The surface covered by this nanobody lies on subunit IIB of a Lactobacillus PTS sugar transporter. It consists mainly of a helix, which offers a serine, a nonpolar patch of alanine and methionine, and a cluster of acidic side chains, together with a neighboring loop bearing asparagine, isoleucine and valine. All structures and outcomes described here were computed with a structural model, so they are plausible but untested predictions.

Target sequence: MAKVPSVFFICGNGLGSSLACQMEADDAFKEAGIDVNSNHDSISAAPSLNADVIVSASNFKSQFDNTQIDPHTQIVYLDNIVDKEEIKKKVLPIVKQIARK

Starting nanobody: QVQLVESGGGLVQAGGSLRLSCAASGFTSELIVMHWYRQAPGKEREWVAAIIWLFGETHYADSVKGRFTISRDNAKNTVYLQMNSLKPEDTAVYYCNVLYLDSSGIRQRYWGQGTQVTVSS

This is the structural model for those sequences.
């Protein structure tokens, strides 16, 4: 049975940056024809998320290193959170692999 | 009705500068991201720069970083692209693009008509 991956976007200090990243990623998922359960949240919520994937910005890596995250959650870091080509390159392969399971 | 109006394109010699403007109007809710894209003849459209509206966070493609600056006038819903140290490779039609949530909370994307930038050697 195909799985719908759960993806949370935590891409900045404010909700605007995470929402912007999510909206660009949702276009990429639509173009690829893949179903994704996408949401955005703050880093303070990250320990309570049971997500398959967290997508964040590269400058947030140290904060995630200091946060308890489910060890099965994959964390993907983007250099440019609204560059749809970077999102497609780094995120799509992971969500496609999860969806196959 | 949503409108995007680009201006400021033209012909300039290599090493020169141009400033593009994109004025957005007709939105019923908050802008999320404004982008500049460009398309050279025979090439795919490529992303150039973006500004995330809420706090003005900027992002640039590697090919323009250090030469181009995106900025905004929040009161006018206008974004600018200051292009310095222009190269013949920057020759393209430059398009403004906006991503926003409409009054029903649905993701919407609009493209401008484009403005031609030609950089001669």
């Amino acid at each position: 049975m195909a799985k719908v991956p759960s993806v949370f976007f935590i891409c900045g200090n404010g909700l605007g940056s995470s929402l912007a990243c999510q909206m660009e990623a949702d276009d990429a998922f639509k173009e690829a024809g893949i179903d994704v359960n996408s949401n955005h949240d703050s880093i303070s919520a990250a320990p309570s998320l049971n997500a398959d994937v967290i997508v964040s910005a590269s400058n947030f890596k140290s904060q995630f290193d200091n946060t308890q995250i489910d060890p099965h959650t994959q964390i993907v870091y983007l250099d440019n959170i609204v560059d749809k080509e970077e999102i497609k390159k780094k995120v799509l392969p992971i969500v496609k692999q999860i969806a196959r399971k | 009705q949503v409108q995007l109006v680009e201006s400021g394109g033209g012909l300039v010699q290599a090493g020169g500068s141009l400033r593009l403007s994109c004025a957005a109007s007709g939105f019923t809710s908050e802008l999320i991201v404004m982008h500049w894209y460009r398309q050279a003849p025979g090439k795919e459209r490529e992303w150039v720069a973006a500004i995330i509206w809420l706090f003005g966070e900027t992002h640039y493609a590697d090919s323009v970083k250090g030469r181009f600056t995106i900025s905004r006038d929040n009161a006018k819903n206008t974004v600018y692209l200051q292009m310095n140290s222009l190269k013949p490779e920057d020759t393209a039609v430059y398009y403004c693009n906006v991503l926003y949530l409409d009054s029903s909370g649905i993701r919407q994307r609009y493209w401008g008509q484009g403005t031609q930038v030609t950089v001669s050697s």

Residues are numbered sequentially along each chain, not by an antibody scheme. At the start, Ile32, Val33 and His35 of the binder's CDR1 covered target Ala20, Met23, Glu24 and Val82. CDR2 spanned target Ser17 and the loop from Asn80 to Val82, with the binder's framework Trp47 alongside, while CDR3 lay over target Met23 and the acidic Glu24, Asp26 and Asp27. Every replacement was made in the binder, and each variant was compared with the baseline, meaning the best design up to that point.

Glu57Tyr left the nanobody a weaker predicted binder. The glutamate had formed a hydrogen bond with target Ser17, whereas the tyrosine only grazed that residue, and binder Arg107 also lost its packing against target Asp27. A carboxylate is a good acceptor for a serine hydroxyl, and the bulky ring probably could not reproduce that geometry.

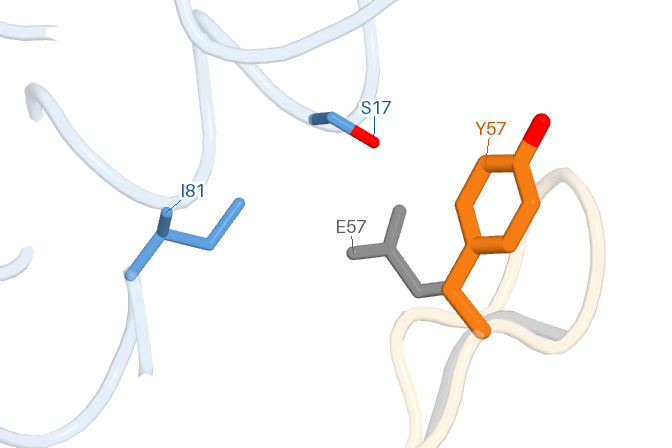
Glu57Tyr is shown with the old side chain in gray, the new one in orange, and target Ser17 and Ile81 in blue. Dashes in these pictures mark polar contacts in a single prediction; the discussion ignores those that don't recur across predictions.

After Leu54Tyr, the computed affinity was about the same, and the baseline stood. This CDR2 leucine had only brushed target Gly16, and the tyrosine found no lasting partner. Binder Val33 lost its contact with target Ala20, apparently at little cost.

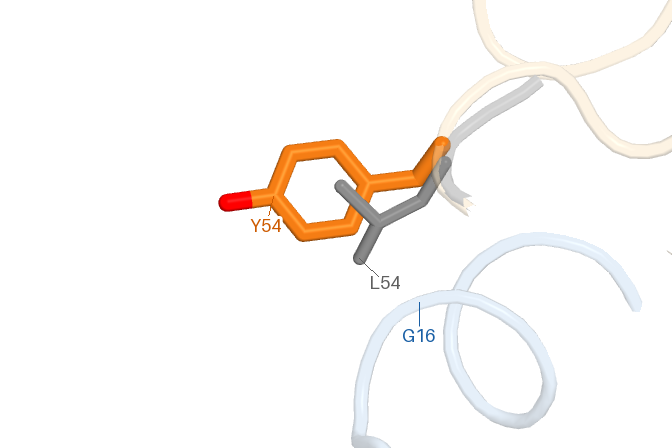
Leu54Tyr is shown near target Gly16.

His35Leu + Leu99Thr + Tyr100Lys + Arg109Lys was a probable impairment, and a large one. The model could not place this variant reliably. In the baseline, His35, Leu99 and Arg109 had all converged on target Glu24, through a hydrogen bond, packing and a salt bridge respectively, while Tyr100 skimmed target Met23. Disturbing Glu24's partners together may have been the problem, but no single replacement could be blamed.

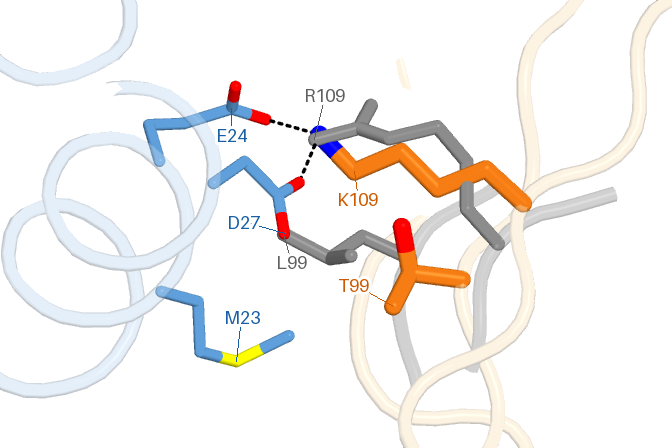
Arg109Lys and Leu99Thr are shown with target Met23, Glu24 and Asp27.

Leu99Met + Leu101Pro + Arg107Gln + Arg109Val made for a far weaker predicted binder, with no dependable binding arrangement. These CDR3 positions had covered target Met23 and paired with the acidic cluster. Removing both arginines took away the positive charge facing that cluster, and proline may also have distorted the loop.

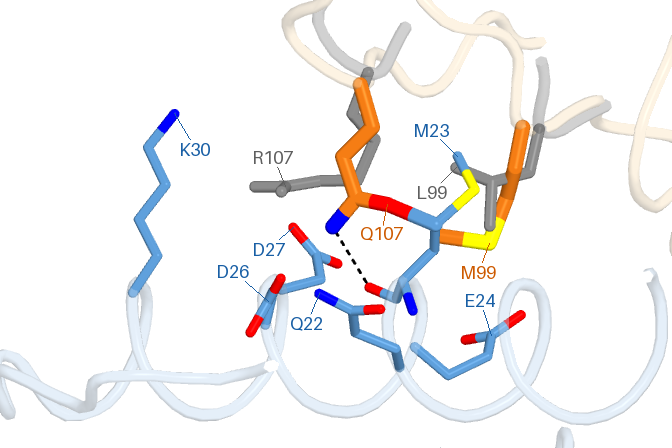
Arg107Gln and Leu99Met appear beside target residues including Met23, Glu24, Asp26 and Asp27.

After Leu31Ile + Arg107Gln, the predicted affinity was higher, and this variant became the baseline. Arg107 had formed salt bridges with target Asp26 and Asp27. Glutamine gave these up but stayed against target Met23, and formed hydrogen bonds with the Met23 backbone and with Asp27. A well-placed neutral amide can compete with an exposed salt bridge, which water weakens. Position 31 had no stable contact before or after, so the visible change was at 107, although the two replacements were not tested separately.

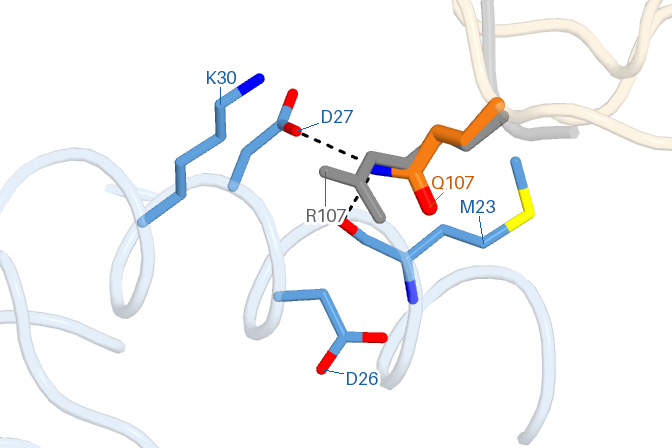
Arg107Gln is shown with target Met23, Asp26, Asp27 and Lys30.

Ala50Tyr + Leu99His was a severe predicted impairment, and no trustworthy complex emerged. Ala50 in CDR2 had sat just within reach of target Val82, where a tyrosine may have lacked room. Histidine, meanwhile, put a polar ring where Leu99 had rested against target Met23 and Glu24. Either could have upset the fit.

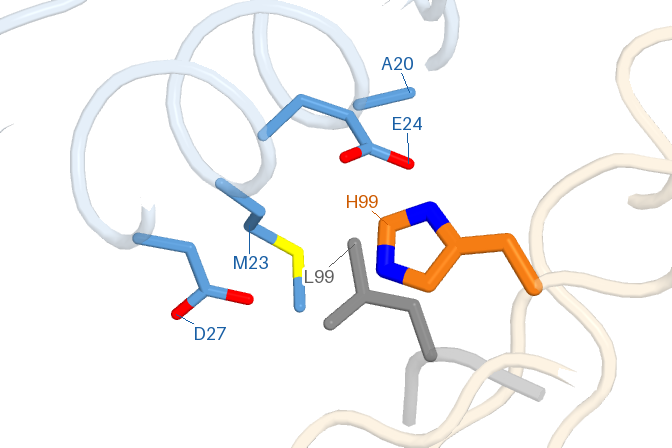
Leu99His is shown with target Ala20, Met23, Glu24 and Asp27.

Ile32Leu + Leu54Tyr + His59Trp + Leu99Lys left a far weaker binder in the model. Residue 32 shifted from target Ala20 and Met23 to Leu19, and Tyr54 stayed unengaged. Trp59 lay along the target loop but lacked the hydrogen bond that His59 made to target Asn80 in this baseline. Lys99 added a salt bridge to target Glu24, and binder Gln107 and Arg109 gained hydrogen bonds, yet binder Val33, Trp47 and Leu101 lost contact with target Val82, Asp83 and Met23 respectively. The new polar interactions seemingly could not make up for the disturbed packing.

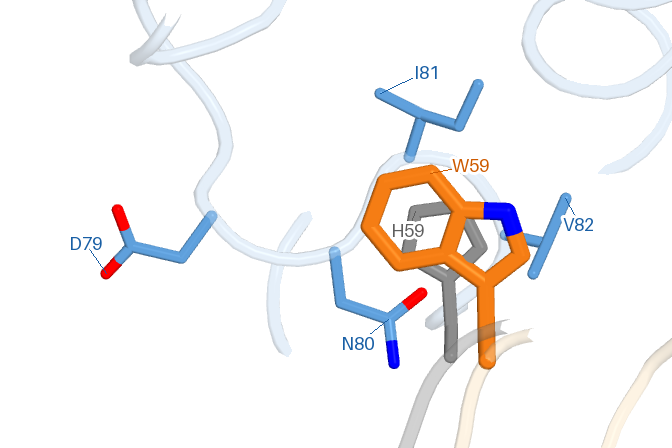
His59Trp appears beside target Asp79, Asn80, Ile81 and Val82.

After Val33Tyr + Ile52Thr + Leu99Gly + Arg109Gly, the expected affinity was far lower, and the nanobody's placement was uncertain. Val33 and Ile52 had both bridged target Ala20 and Val82, linking helix and loop. Enlarging one and making the other smaller and polar plausibly spoiled that fit, while the glycines removed side chains that had engaged target Met23, Glu24 and Asp27.

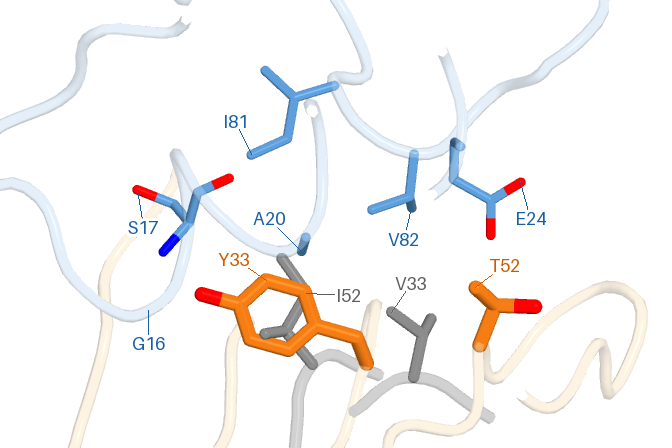
Val33Tyr and Ile52Thr are shown with target residues including Ala20, Ile81 and Val82.

Phe55Asn was a probable improvement and was carried forward. The CDR2 phenylalanine had made no persistent contact, whereas asparagine formed a hydrogen bond with target Ser17. Binder His59 also picked up contact with target Ile81. Because this replacement came alone, the gain could be assigned to it, and a likely reason was that a short amide suited the serine hydroxyl better than an idle aromatic ring did.

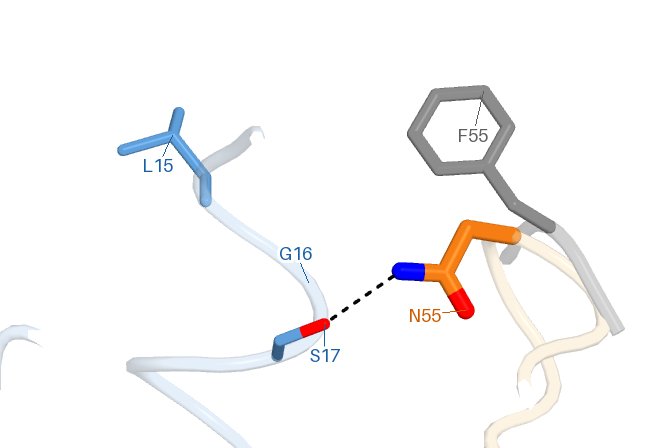
Phe55Asn is shown with target Leu15, Gly16 and Ser17.

Ile32Tyr + Ile52Leu + His59Val + Gln107Trp produced a far weaker predicted binder, for which the model settled on no clear orientation. Both isoleucines had touched target Ala20, and their replacements changed the shape presented to it. Valine could not supply His59's hydrogen bond to target Asn80, and tryptophan was unlikely to mimic Gln107 at target Met23 and Asp27. Their separate shares in the loss remained unknown.

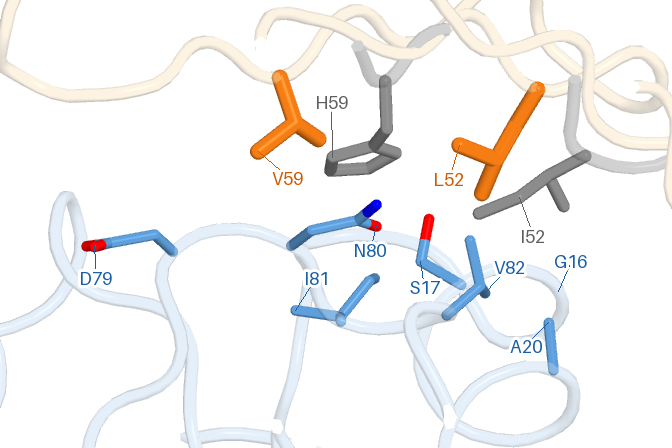
Ile52Leu and His59Val appear with target residues including Ala20, Asn80, Ile81 and Val82.

After Ile32Val + Asn55Tyr + Leu99Ile + Gln107Ser, the modelled affinity was much lower. Val32 and Ile99 kept their predecessors' partners, but Tyr55 lost the hydrogen bond to target Ser17 and merely brushed target Asn13. Ser107 still touched target Met23 without bonding to its backbone or to Asp27, perhaps because serine was too short. Binder Val33 also lost target Val82. The missing hydrogen bonds offered a reasonable, though unproven, explanation.

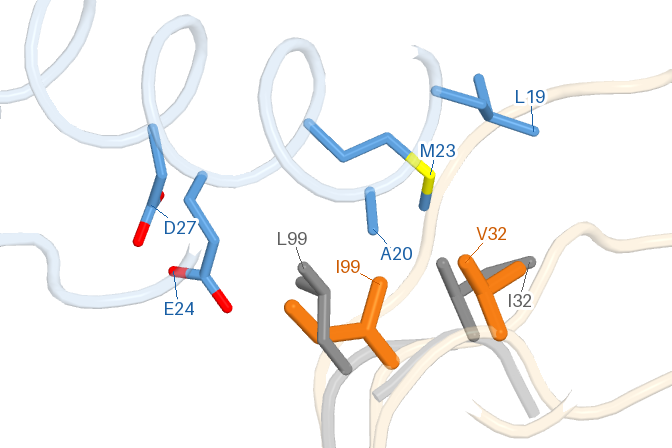
Ile32Val and Leu99Ile are shown with target residues including Ala20, Met23 and Glu24.

Glu30Ile was a probable wash and was not kept. Neither side chain at this CDR1 position engaged the target consistently, which may be why even exchanging a charge for a hydrocarbon mattered so little.

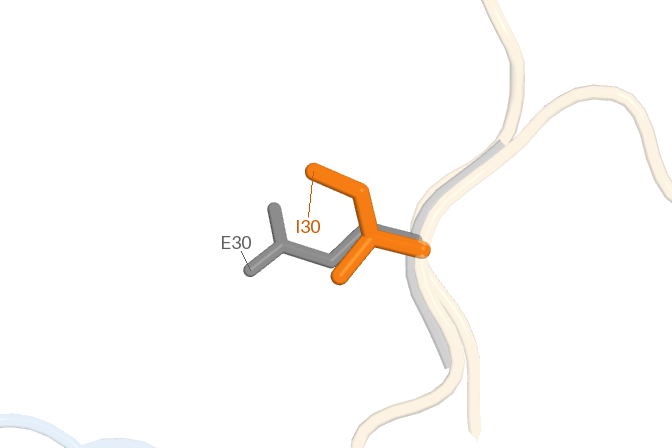
Glu30Ile is shown with no target residue close enough to draw.

Ser29Gly left an about equally good predicted binder, so the baseline was unchanged. The serine, also in CDR1, had no regular partner on the target, and removing its side chain neither made nor broke a contact.

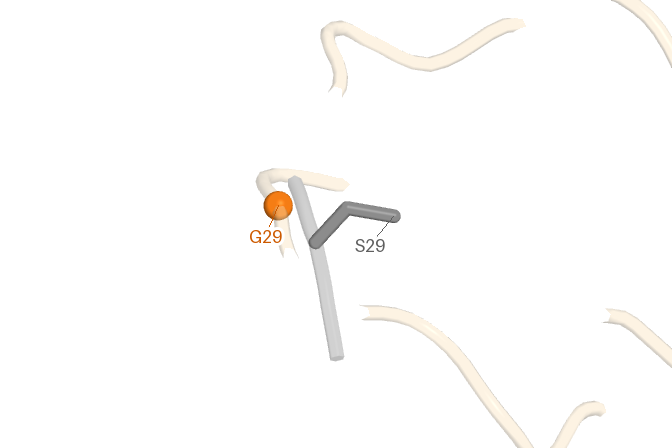
Ser29Gly is shown without target residues, none being near enough.

After Ile31Leu + Thr58Lys + Ser104Gly + Gln107Thr, the computed affinity was far lower. The first three positions made no sustained target contact in either form. Thr107 remained against target Met23 but, like serine earlier, lost glutamine's hydrogen bonds. Across the interface, binder Ile52 lost target Ile81, and binder His59 lost both its hydrogen bond and its packing with target Asn80. This fitted a need for glutamine's reach at 107, although the other replacements may have acted indirectly.

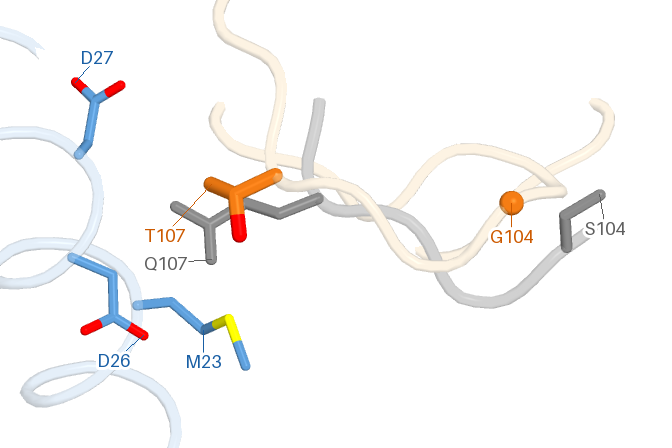
Gln107Thr and Ser104Gly appear with target Met23, Asp26 and Asp27.

Ser29Gly + Glu30Ile + Trp53Thr + Tyr100Asn was a probable improvement and became the baseline. Positions 29, 30 and 53 had no lasting target contacts, and residue 100 only skimmed target Met23 before and after. Binder Ile52 even lost its contact with target Ser17, so the contacts did not explain the gain. Since the first two replacements had each been neutral alone, the benefit presumably involved Trp53Thr, Tyr100Asn or the combination.

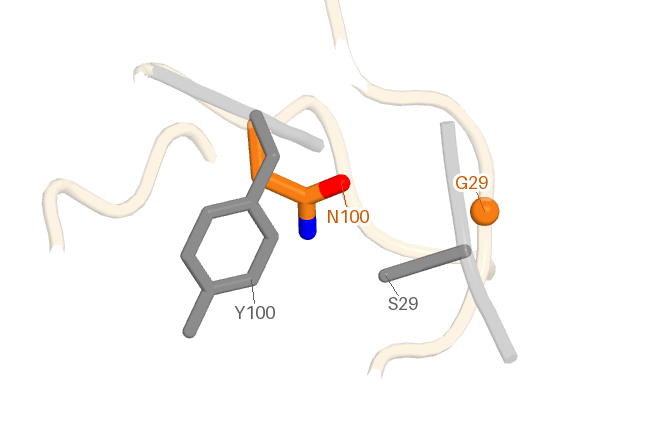
Tyr100Asn and Ser29Gly are shown with no target residue within drawing range.

Ile52Ser by itself left a far weaker predicted binder that could no longer be positioned with any certainty. The isoleucine had nestled against target Ala20, Ile81 and Val82, all nonpolar. A small hydroxyl-bearing side chain would be expected to leave that space poorly filled. This was the most direct evidence that the interface depended on hydrophobic bulk at position 52.

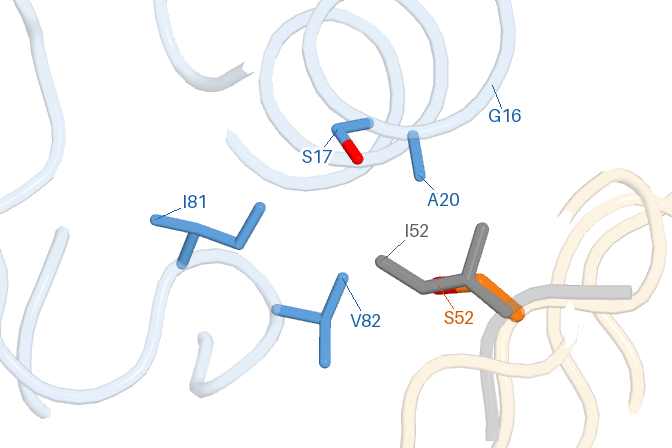
Ile52Ser is shown with target Gly16, Ser17, Ala20, Ile81 and Val82.

After Ile32Leu + Leu101Tyr, the predicted affinity was much lower. Both new residues still touched target Met23, but Leu32 missed target Ala20, and binder Gln107 lost its hydrogen bond to target Asp27. The earlier variant containing Leu32 had also lost Ala20, suggesting that branching close to the backbone, as in isoleucine or valine, helped reach it. The larger Tyr101 may equally have disturbed CDR3.

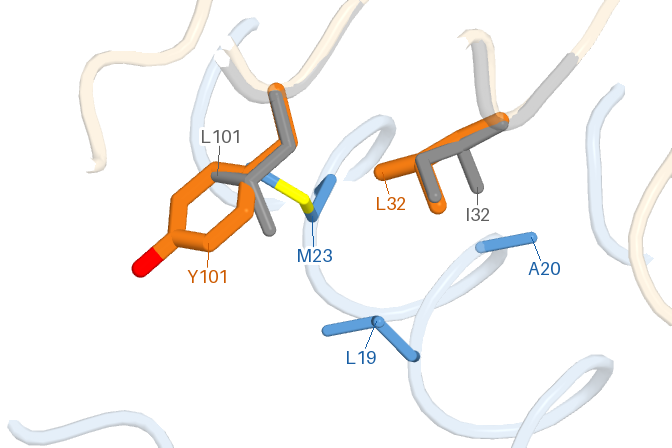
Ile32Leu and Leu101Tyr appear beside target Leu19, Ala20 and Met23.

Val33Arg + His59Asn + Gln107Asp + Arg109Asn was a large predicted impairment, with no credible bound structure to inspect. Arginine introduced a long, charged side chain where Val33 had met target Ala20 and Val82, and His59's ring was lost from the target loop. Asp107 brought negative charge toward target Asp27 just as Arg109's salt bridges to target Glu24 and Asp27 were removed, so repulsion plausibly contributed.

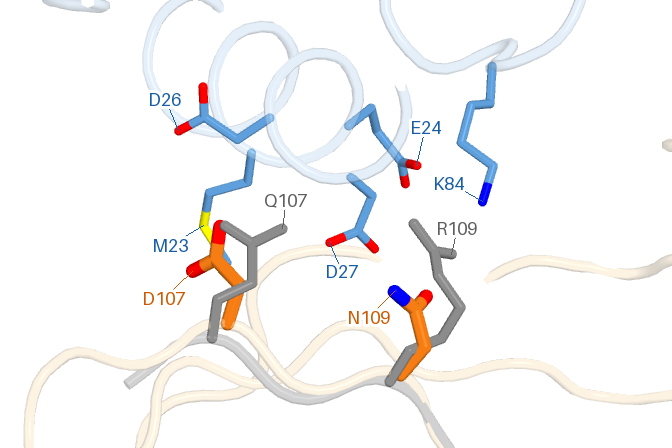
Gln107Asp and Arg109Asn are shown on the earlier design's pose, with target Met23, Glu24, Asp26, Asp27 and Lys84.

The best design overall carried Ser29Gly + Glu30Ile + Leu31Ile + Trp53Thr + Phe55Asn + Tyr100Asn + Arg107Gln. It was predicted to be a far better binder than the starting nanobody, and its interface was modelled with confidence.

Final nanobody: QVQLVESGGGLVQAGGSLRLSCAASGFTGIIIVMHWYRQAPGKEREWVAAIITLNGETHYADSVKGRFTISRDNAKNTVYLQMNSLKPEDTAVYYCNVLNLDSSGIQQRYWGQGTQVTVSS

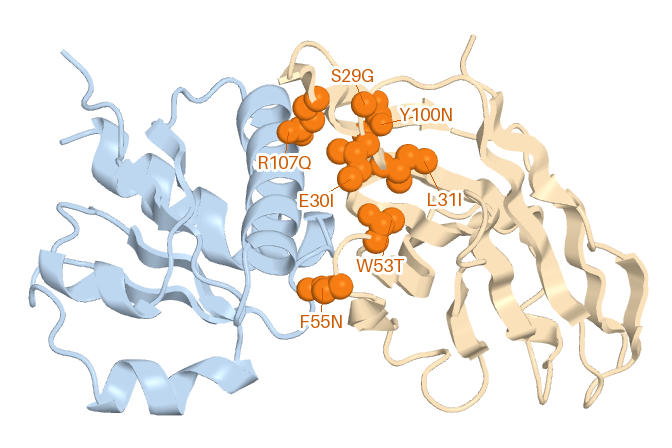
The whole final complex is shown with the target in pale blue, the binder in pale orange, and side chains that differ from the start as orange spheres.

Taken together, the predictions favored a binder with a closely fitted aliphatic center: Ile52 against target Ala20, Ile81 and Val82, Ile32 and Val33 around target Ala20, and Leu99 and Leu101 against target Met23. Only position 52 in this group was tested alone, but every variant that altered the group fared far worse. Binder Trp47, never replaced, covered target Asn80 and Asp83.

Around that center, the predictions favored polar side chains of suitable reach: Asn55 and Glu57 for target Ser17, His59 for target Asn80, His35 for target Glu24, and Gln107 for target Asp27 and the Met23 backbone. Arg109 supplied positive charge to the acidic cluster, though position 107 did not need to be charged. The model disfavored a small polar residue at 52 and aromatic rings in place of Ser17's partners. On the less direct evidence of combined replacements, it also disfavored short or acidic side chains at 107, loss of Arg109, and added bulk or charge in the nonpolar center. Peripheral binder positions such as 29, 30 and 54 appeared the most tolerant of change.